# Mutating a nanobody against a phage protein

The target is a phage protein, or possibly one domain of it: MSNTETMTKTSFADYVATQDARNTIQLNIRKYCLMLCDALLMDIERQHPNSGYKFFIEEGRKYHKIVMTDCGGSNSVHAFVDKKTGEVFKPASWKAPAKIVRYNLLSIESREQCFERADWAGGYLYVR

The starting nanobody, numbered sequentially along its chain, is: QVQLQESGGGLVQPGGSLRLSCAASGDISRRSVVGWYRQAPGHQRELVAVKSSSGYRDYTESVKGRFTISRDNARKMVYLQMNSLKPEDTAVYYCNALVLRRGGLPITTYEYWGQGTQVTVSS

Structure prediction before any mutation:
Amino acid sequence: MSNTETMTKTSFADYVATQDARNTIQLNIRKYCLMLCDALLMDIERQHPNSGYKFFIEEGRKYHKIVMTDCGGSNSVHAFVDKKTGEVFKPASWKAPAKIVRYNLLSIESREQCFERADWAGGYLYVR
Amino acid sequence: QVQLQESGGGLVQPGGSLRLSCAASGDISRRSVVGWYRQAPGHQRELVAVKSSSGYRDYTESVKGRFTISRDNARKMVYLQMNSLKPEDTAVYYCNALVLRRGGLPITTYEYWGQGTQVTVSS
Repeated sequence: MSNTETMTKTSFADYVATQDARNTIQLNIRKYCLMLCDALLMDIERQHPNSGYKFFIEEGRKYHKIVMTDCGGSNSVHAFVDKKTGEVFKPASWKAPAKIVRYNLLSIESREQCFERADWAGGYLYVR
Repeated sequence: QVQLQESGGGLVQPGGSLRLSCAASGDISRRSVVGWYRQAPGHQRELVAVKSSSGYRDYTESVKGRFTISRDNARKMVYLQMNSLKPEDTAVYYCNALVLRRGGLPITTYEYWGQGTQVTVSS
């Protein structure tokens, strides 16, 4: 079974490569969350120049929260993004996403649609 | 079309330092996330460092504390300071920029890559 031993043997180098791949995926998801924040800011600035609104990432255990700060300084959760899958959800509460996936930031087509449709008020996160 | 040009690669001993530079031919200062990827022979290209236009930075675990990404928007430059280099850091390093533009509706995503610069850390 020489080819099996060659193909299935796990080494420290293989372990490191697997961890690097996971870290790369998670870092890419964070990169795309940052891009989503920029897309949302572009949307509100088009409608309300100098609005004072801000978007940032609040990292949780399972999800990144995309948090909106309105002009009065109040925070609300705009969206949840799964840190491992890149799946995007509308919020169900401050702590939890709704269950239906709206977009996936690791899918090129879905990511592009997400950024193209980004709506500071959240309409793009609703299922038609 | 924006072009990215890397420089600063080379041969260095373990424990040494290099500073990579990436020059952009056009404006990448607004609504962008810049990054450095690397690819060793026989491996997939991996994202090692990212910096948003708002100043947020992050790194893959294997380079945290050793690498620092920075940018100079006025000069259209992105940098990667690499300290405490190890043989495992040997790779071709690529500059990347992901830019949102509202040329019309809807928002369009543009992705730009450099041609790469070789970093070799010899034992």

All structures and binding outcomes here are computed predictions, with no affinity measurements behind them.

## Round 1: L98T/L100Y

With L98T/L100Y in CDR3, the nanobody is predicted to bind far worse than the starting design, which is retained. Leu98 lies against target Lys31, Tyr32 and Met35; threonine gives up Tyr32 but hydrogen-bonds to Lys31. Leu100 touches target Met35, Asp38, Ala39, Met42 and Phe115, whereas tyrosine keeps only Met35 and Phe115. The nanobody also shifts, and its Arg31 loses a salt bridge to target Glu45. The ring may fit poorly against this helix, though either mutation could be responsible.

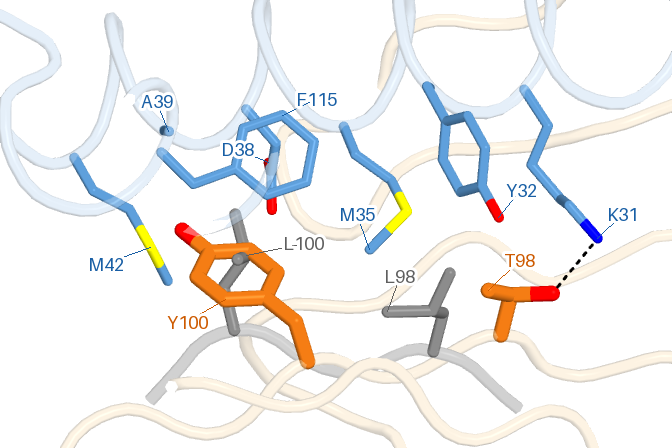
L98T/L100Y, with old side chains in gray, new ones in orange and target residues, including Lys31, Met35 and Met42, in blue. Here and below, any dashes link polar atoms that lie close in one sampled model; the text follows the consensus of the predictions, so the two can differ.

## Round 2: R102K

R102K in CDR3 is predicted to impair binding and is dropped. Arg102 rests against target Arg46 despite their like charges, while lysine hardly reaches it. Arginines can stack their flat guanidinium groups, so lysine may keep the repulsion while losing the favorable contact.

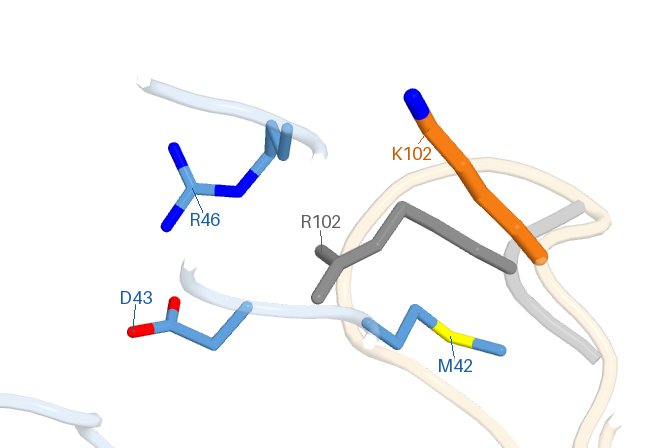
R102K beside target Met42, Asp43 and Arg46.

## Round 3: P106L

The modelled interaction gets stronger with P106L in CDR3, making this the best design so far. Both proline and leucine contact target Glu116, and the neighboring binder residue Leu105 now meets target Arg46. Removing proline's backbone constraint may let the loop settle more closely against the target.

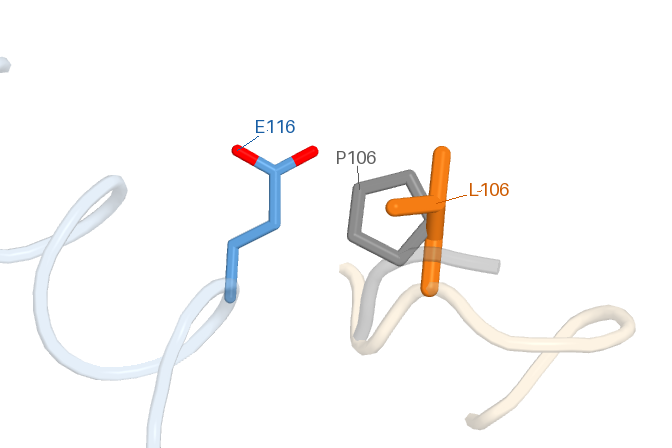
P106L beside target Glu116.

## Round 4: R31Y/D58E

R31Y/D58E is predicted to diminish binding, so neither mutation is kept. In CDR1, Arg31 forms salt bridges with target Asp38 and Glu45; tyrosine instead hydrogen-bonds to Glu45 and leans on Leu41 and Met42. In CDR2, Glu58 preserves aspartate's salt bridge to target Arg30 and its contact with Leu27. Framework Glu46 loses touch with target Thr24. The cost cannot be assigned to one mutation.

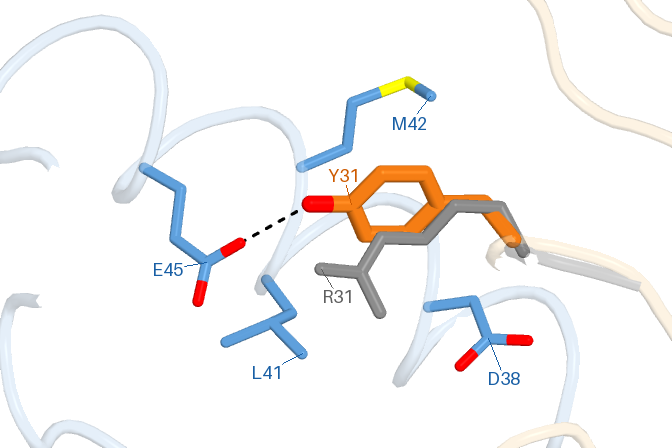
R31Y among target Asp38, Leu41, Met42 and Glu45.

## Round 5: V99I/R101H

Predicted binding is reduced by V99I/R101H in CDR3, and the pair is discarded. Before and after, position 99 only grazes target Met35, and position 101 target Met42. The losses lie elsewhere, including a backbone hydrogen bond between binder Ser32 and target Asp38 and the contact of binder Val33 with target Lys31. This suggests an indirect effect on how the loops sit.

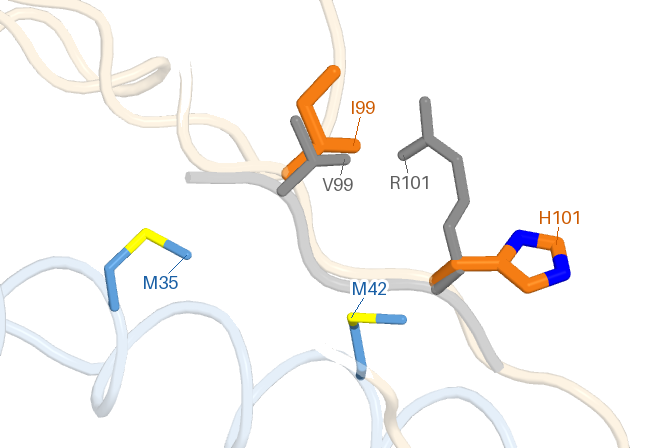
V99I/R101H near target Met35 and Met42.

## Round 6: L98N/T109S

L98N/T109S in CDR3 is predicted to improve binding and joins P106L in the best design so far. Asn98 stays against target Lys31 and Met35 but lets go of Tyr32. Ser109, like threonine, only skims target Glu112 and Phe115. Binder Glu111 gains a salt bridge to target Lys31, while binder Val33 and Leu100 lose contact with Lys31 and Phe115, respectively. A more polar setting may suit the lysine's charged tip, although the two mutations are not tested separately.

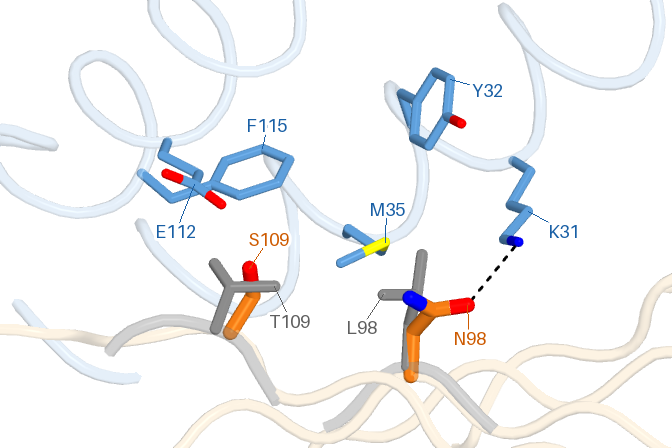
L98N/T109S with target Lys31, Tyr32, Met35, Glu112 and Phe115.

## Round 7: R31Y/S109F

After R31Y/S109F, predicted binding is essentially unchanged, and the best design so far stands. Phe109 reaches a hydrophobic patch of target Met35, Ala39 and Phe115, but binder Leu100 loses its hold on Met35. Tyr31 abandons arginine's contacts with target Asp38, Leu41 and Met42, while binder Arg30 picks up Met42 and a salt bridge to target Glu45. Gains and losses may cancel.

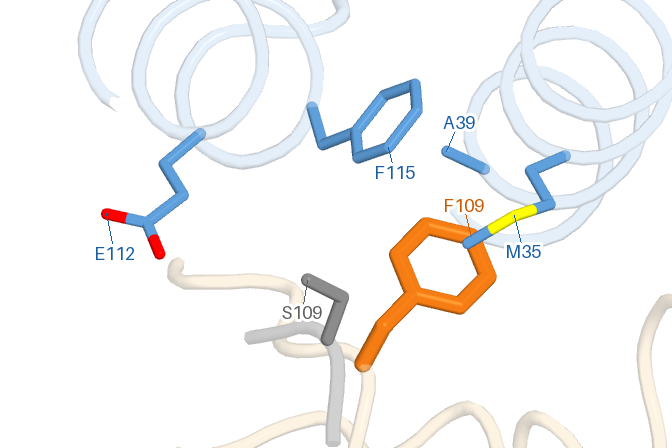
S109F with target Met35, Ala39, Glu112 and Phe115.

## Round 8: V33I/L100N

The modelled interaction gets weaker with V33I/L100N, which is set aside. In CDR1, Ile33 touches target Leu34 and Met35 just as valine does. Asn100 hydrogen-bonds to target Asp38 and the Met35 backbone, but of leucine's packing it keeps only Met42. Position 100 is the likelier cause: polar groups must shed water to bind, so new hydrogen bonds need not repay lost hydrophobic contact.

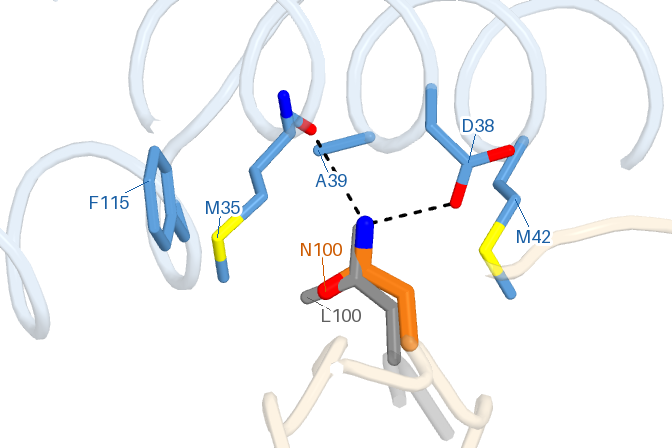
L100N with target Met35, Asp38, Ala39 and Met42.

## Round 9: V33M/R102N

The V33M/R102N variant is predicted to bind worse and is not kept. Met33 adds target Lys31 to valine's contacts, but the salt bridge from binder Glu111 to that lysine disappears. Asn102 loses arginine's hydrogen bond to the target Met42 backbone and its close contact with Arg46. Crowding near the lysine, shorter reach at 102, or both could explain the result.

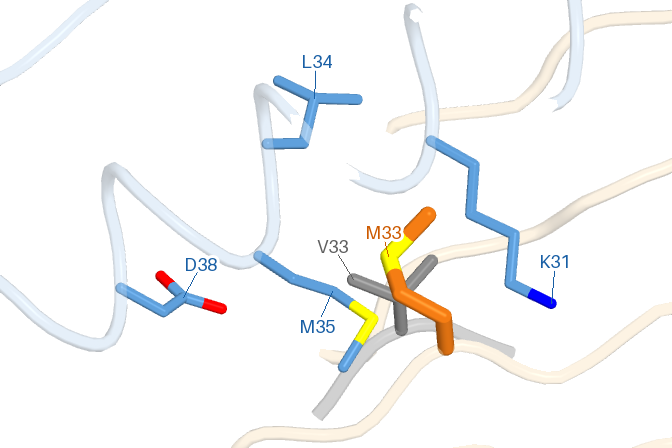
V33M with target Lys31, Leu34, Met35 and Asp38.

## Round 10: L105F/S109A

L105F/S109A in CDR3 leaves predicted binding about the same and is not carried forward. Phe105 gives up leucine's contact with target Arg46 and only brushes Glu116. Ala109 sits against target Phe115 more closely than serine does, perhaps offsetting that loss.

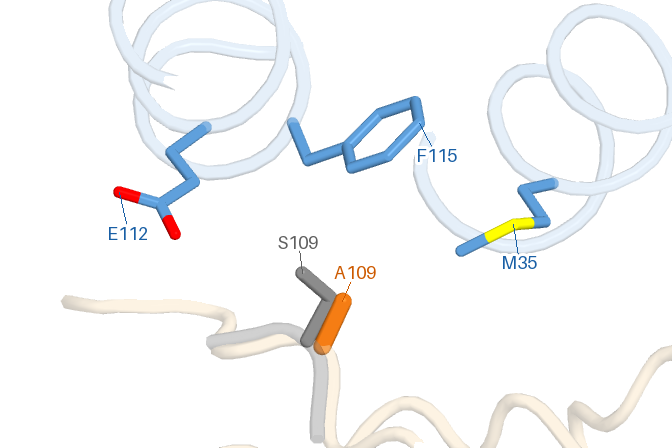
S109A near target Met35, Glu112 and Phe115.

## Round 11: L105K

L105K makes little difference to predicted binding, so leucine stays. Leu105 lies against target Arg46, whereas lysine has only glancing contact with Arg46 and Glu116. With both an aromatic and a charged replacement tolerated, this side chain probably contributes little.

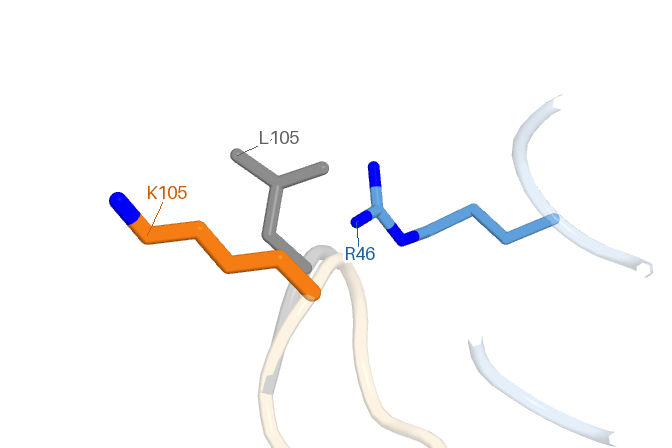
L105K beside target Arg46.

## Round 12: N98L/S109F

N98L/S109F is predicted to impair binding severely and is rejected. Leu98 regains contact with target Tyr32 and Phe109 meets target Phe115, yet binder Asn96 loses its hydrogen bond to target Lys31. Because S109F is tolerated in round 7, albeit with another partner, suspicion falls on leucine, which may disturb the polar groups around the lysine.

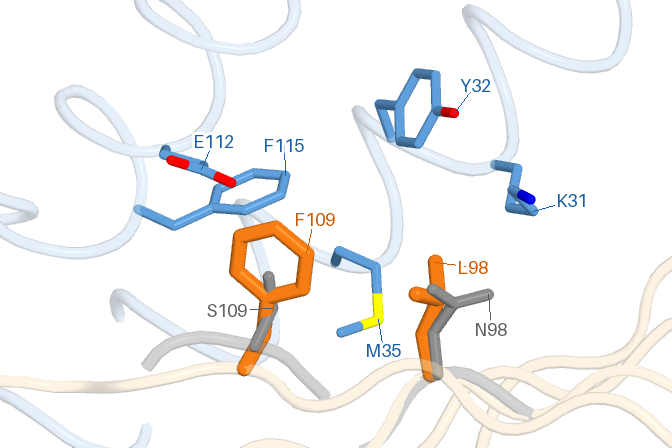
N98L/S109F with target Lys31, Tyr32, Met35 and Phe115.

## Round 13: V33I/N98W

With V33I/N98W, the modelled interaction gets much weaker, and Val33 and Asn98 remain. Ile33 adds a contact with target Lys31, and Trp98 adds Tyr32 while keeping Lys31 and Met35. These gains do not explain the outcome. One possibility is that enclosing a charged lysine in bulky, largely nonpolar groups is costly.

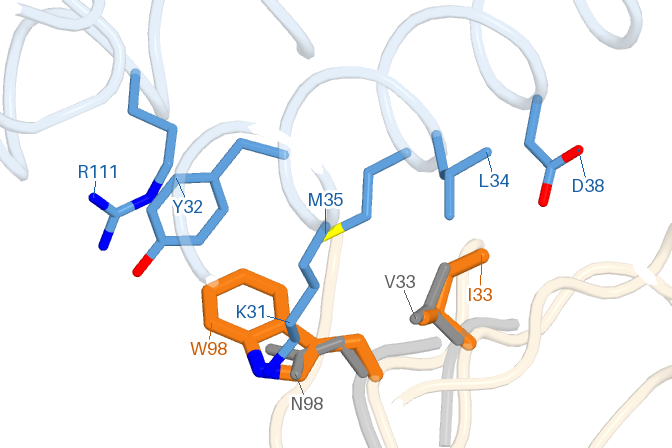
V33I/N98W with target Lys31, Tyr32, Leu34 and Met35.

## Round 14: S53D

Predicted binding is about level after S53D in CDR2, which is not adopted. Ser53 makes only marginal contact with target Asp38, and aspartate puts a like charge close to it. Repulsion might be expected, but surrounding water may screen the charges.

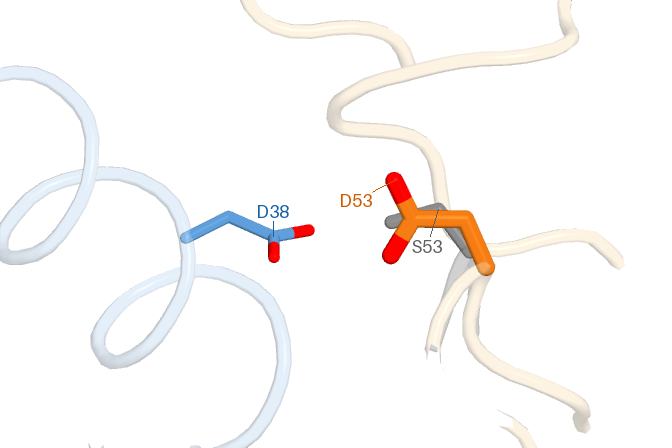
S53D beside target Asp38.

## Round 15: R31I/D58S

R31I/D58S is predicted to boost binding, and both mutations enter the best design so far. Arg31 touches target Asp38, Leu41 and Met42, whereas Ile31 has no lasting partner. Ser58 trades aspartate's salt bridge to target Arg30, and its packing there and on Leu27, for a hydrogen bond to Arg30. Meanwhile, binder Ser32 gains a hydrogen bond to target Asp38, and binder Tyr56 settles against target Arg30. The smaller side chains may help their neighbors fit, though neither mutation can be credited alone.

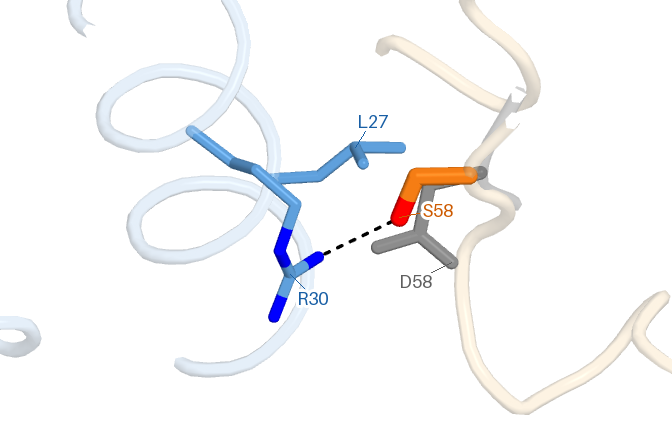
D58S with target Leu27 and Arg30.

## Round 16: N98L/S109V

Predicted binding is greatly reduced by N98L/S109V, so the pair is dropped. Asn98 hydrogen-bonds to target Lys31; leucine merely rests against it, and the bond from binder Asn96 to that lysine goes too. Val109 keeps serine's contact with target Phe115 and adds Met35. The parallel with round 12 points to lost polar partners for the lysine as the likely cause.

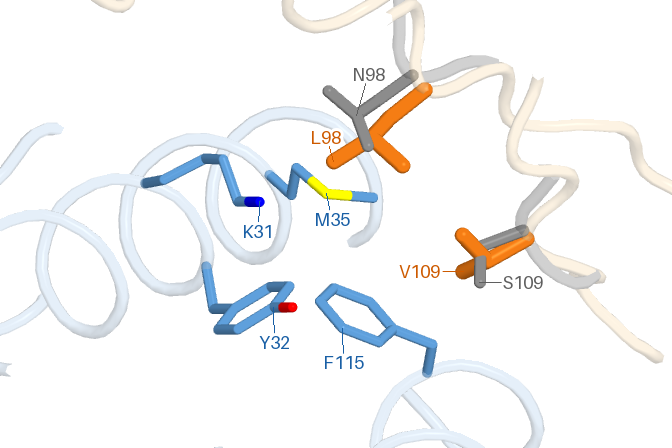
N98L/S109V with target Lys31, Tyr32, Met35 and Phe115.

## Round 17: R101K/I107L

The R101K/I107L variant is predicted to bind about as well as the best design so far and does not replace it. In CDR3, Lys101 loses only arginine's faint contact with target Met42. Leu107 covers target Ala39 and Met42 as isoleucine does, suggesting that either aliphatic shape suits this patch.

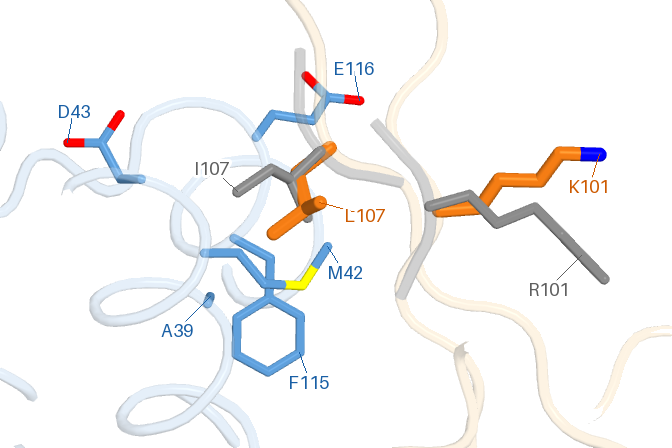
R101K/I107L with target Ala39, Met42, Asp43 and Phe115.

## Round 18: L106F

L106F leaves predicted binding essentially unchanged, and leucine is retained. Both side chains lie against target Glu116, while binder Tyr56 loses a contact with target Ile57. The larger ring finds no new partner, which may be why it adds nothing.

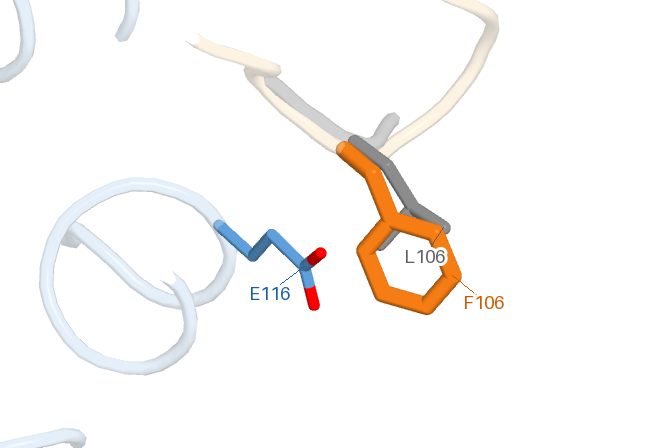
L106F beside target Glu116.

## The resulting design: R31I/D58S/L98N/P106L/T109S

The best design overall comes from round 15. It has a confidently modelled interface and is predicted to bind far better than the starting nanobody.

Its sequence is: QVQLQESGGGLVQPGGSLRLSCAASGDISRISVVGWYRQAPGHQRELVAVKSSSGYRSYTESVKGRFTISRDNARKMVYLQMNSLKPEDTAVYYCNANVLRRGGLLITSYEYWGQGTQVTVSS

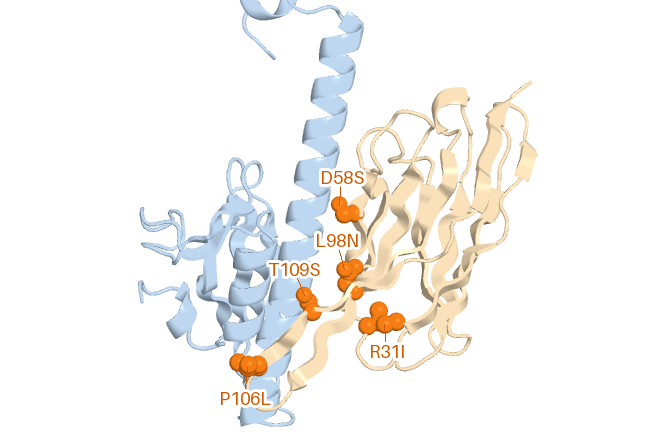
The whole final complex, with the target in pale blue, the binder in pale orange and side chains that differ from the start as orange spheres.

## What this target wants from a binder

The predictions most consistently favor polar partners around target Lys31. Binder Tyr37, Asn96 and Asn98 hydrogen-bond to it, and Glu111 supplies a salt bridge. Every variant that replaces Asn98 with leucine or tryptophan is predicted to bind far worse, although each carries a second mutation.

Along target Leu34, Met35, Ala39 and Met42, the models favor moderately sized aliphatic side chains on the binder: Val33, Leu100, and isoleucine or leucine at 107. They also prefer arginine at 102, reaching target Met42 and Arg46, and leucine or phenylalanine over proline at 106. Ser58 paired with Ile31 is favored, with binder Tyr56 and Ser58 engaging target Arg30 and binder Ser32 engaging target Asp38. Binder positions 53, 105 and 109 appear more permissive.

The changes to avoid, on these predictions, are large hydrophobic residues at 98, shorter side chains at 102 and, less certainly, tyrosine or asparagine at 100 and extra bulk at 33. Added contact alone is a poor guide, especially when it costs target Lys31 its hydrogen bonds.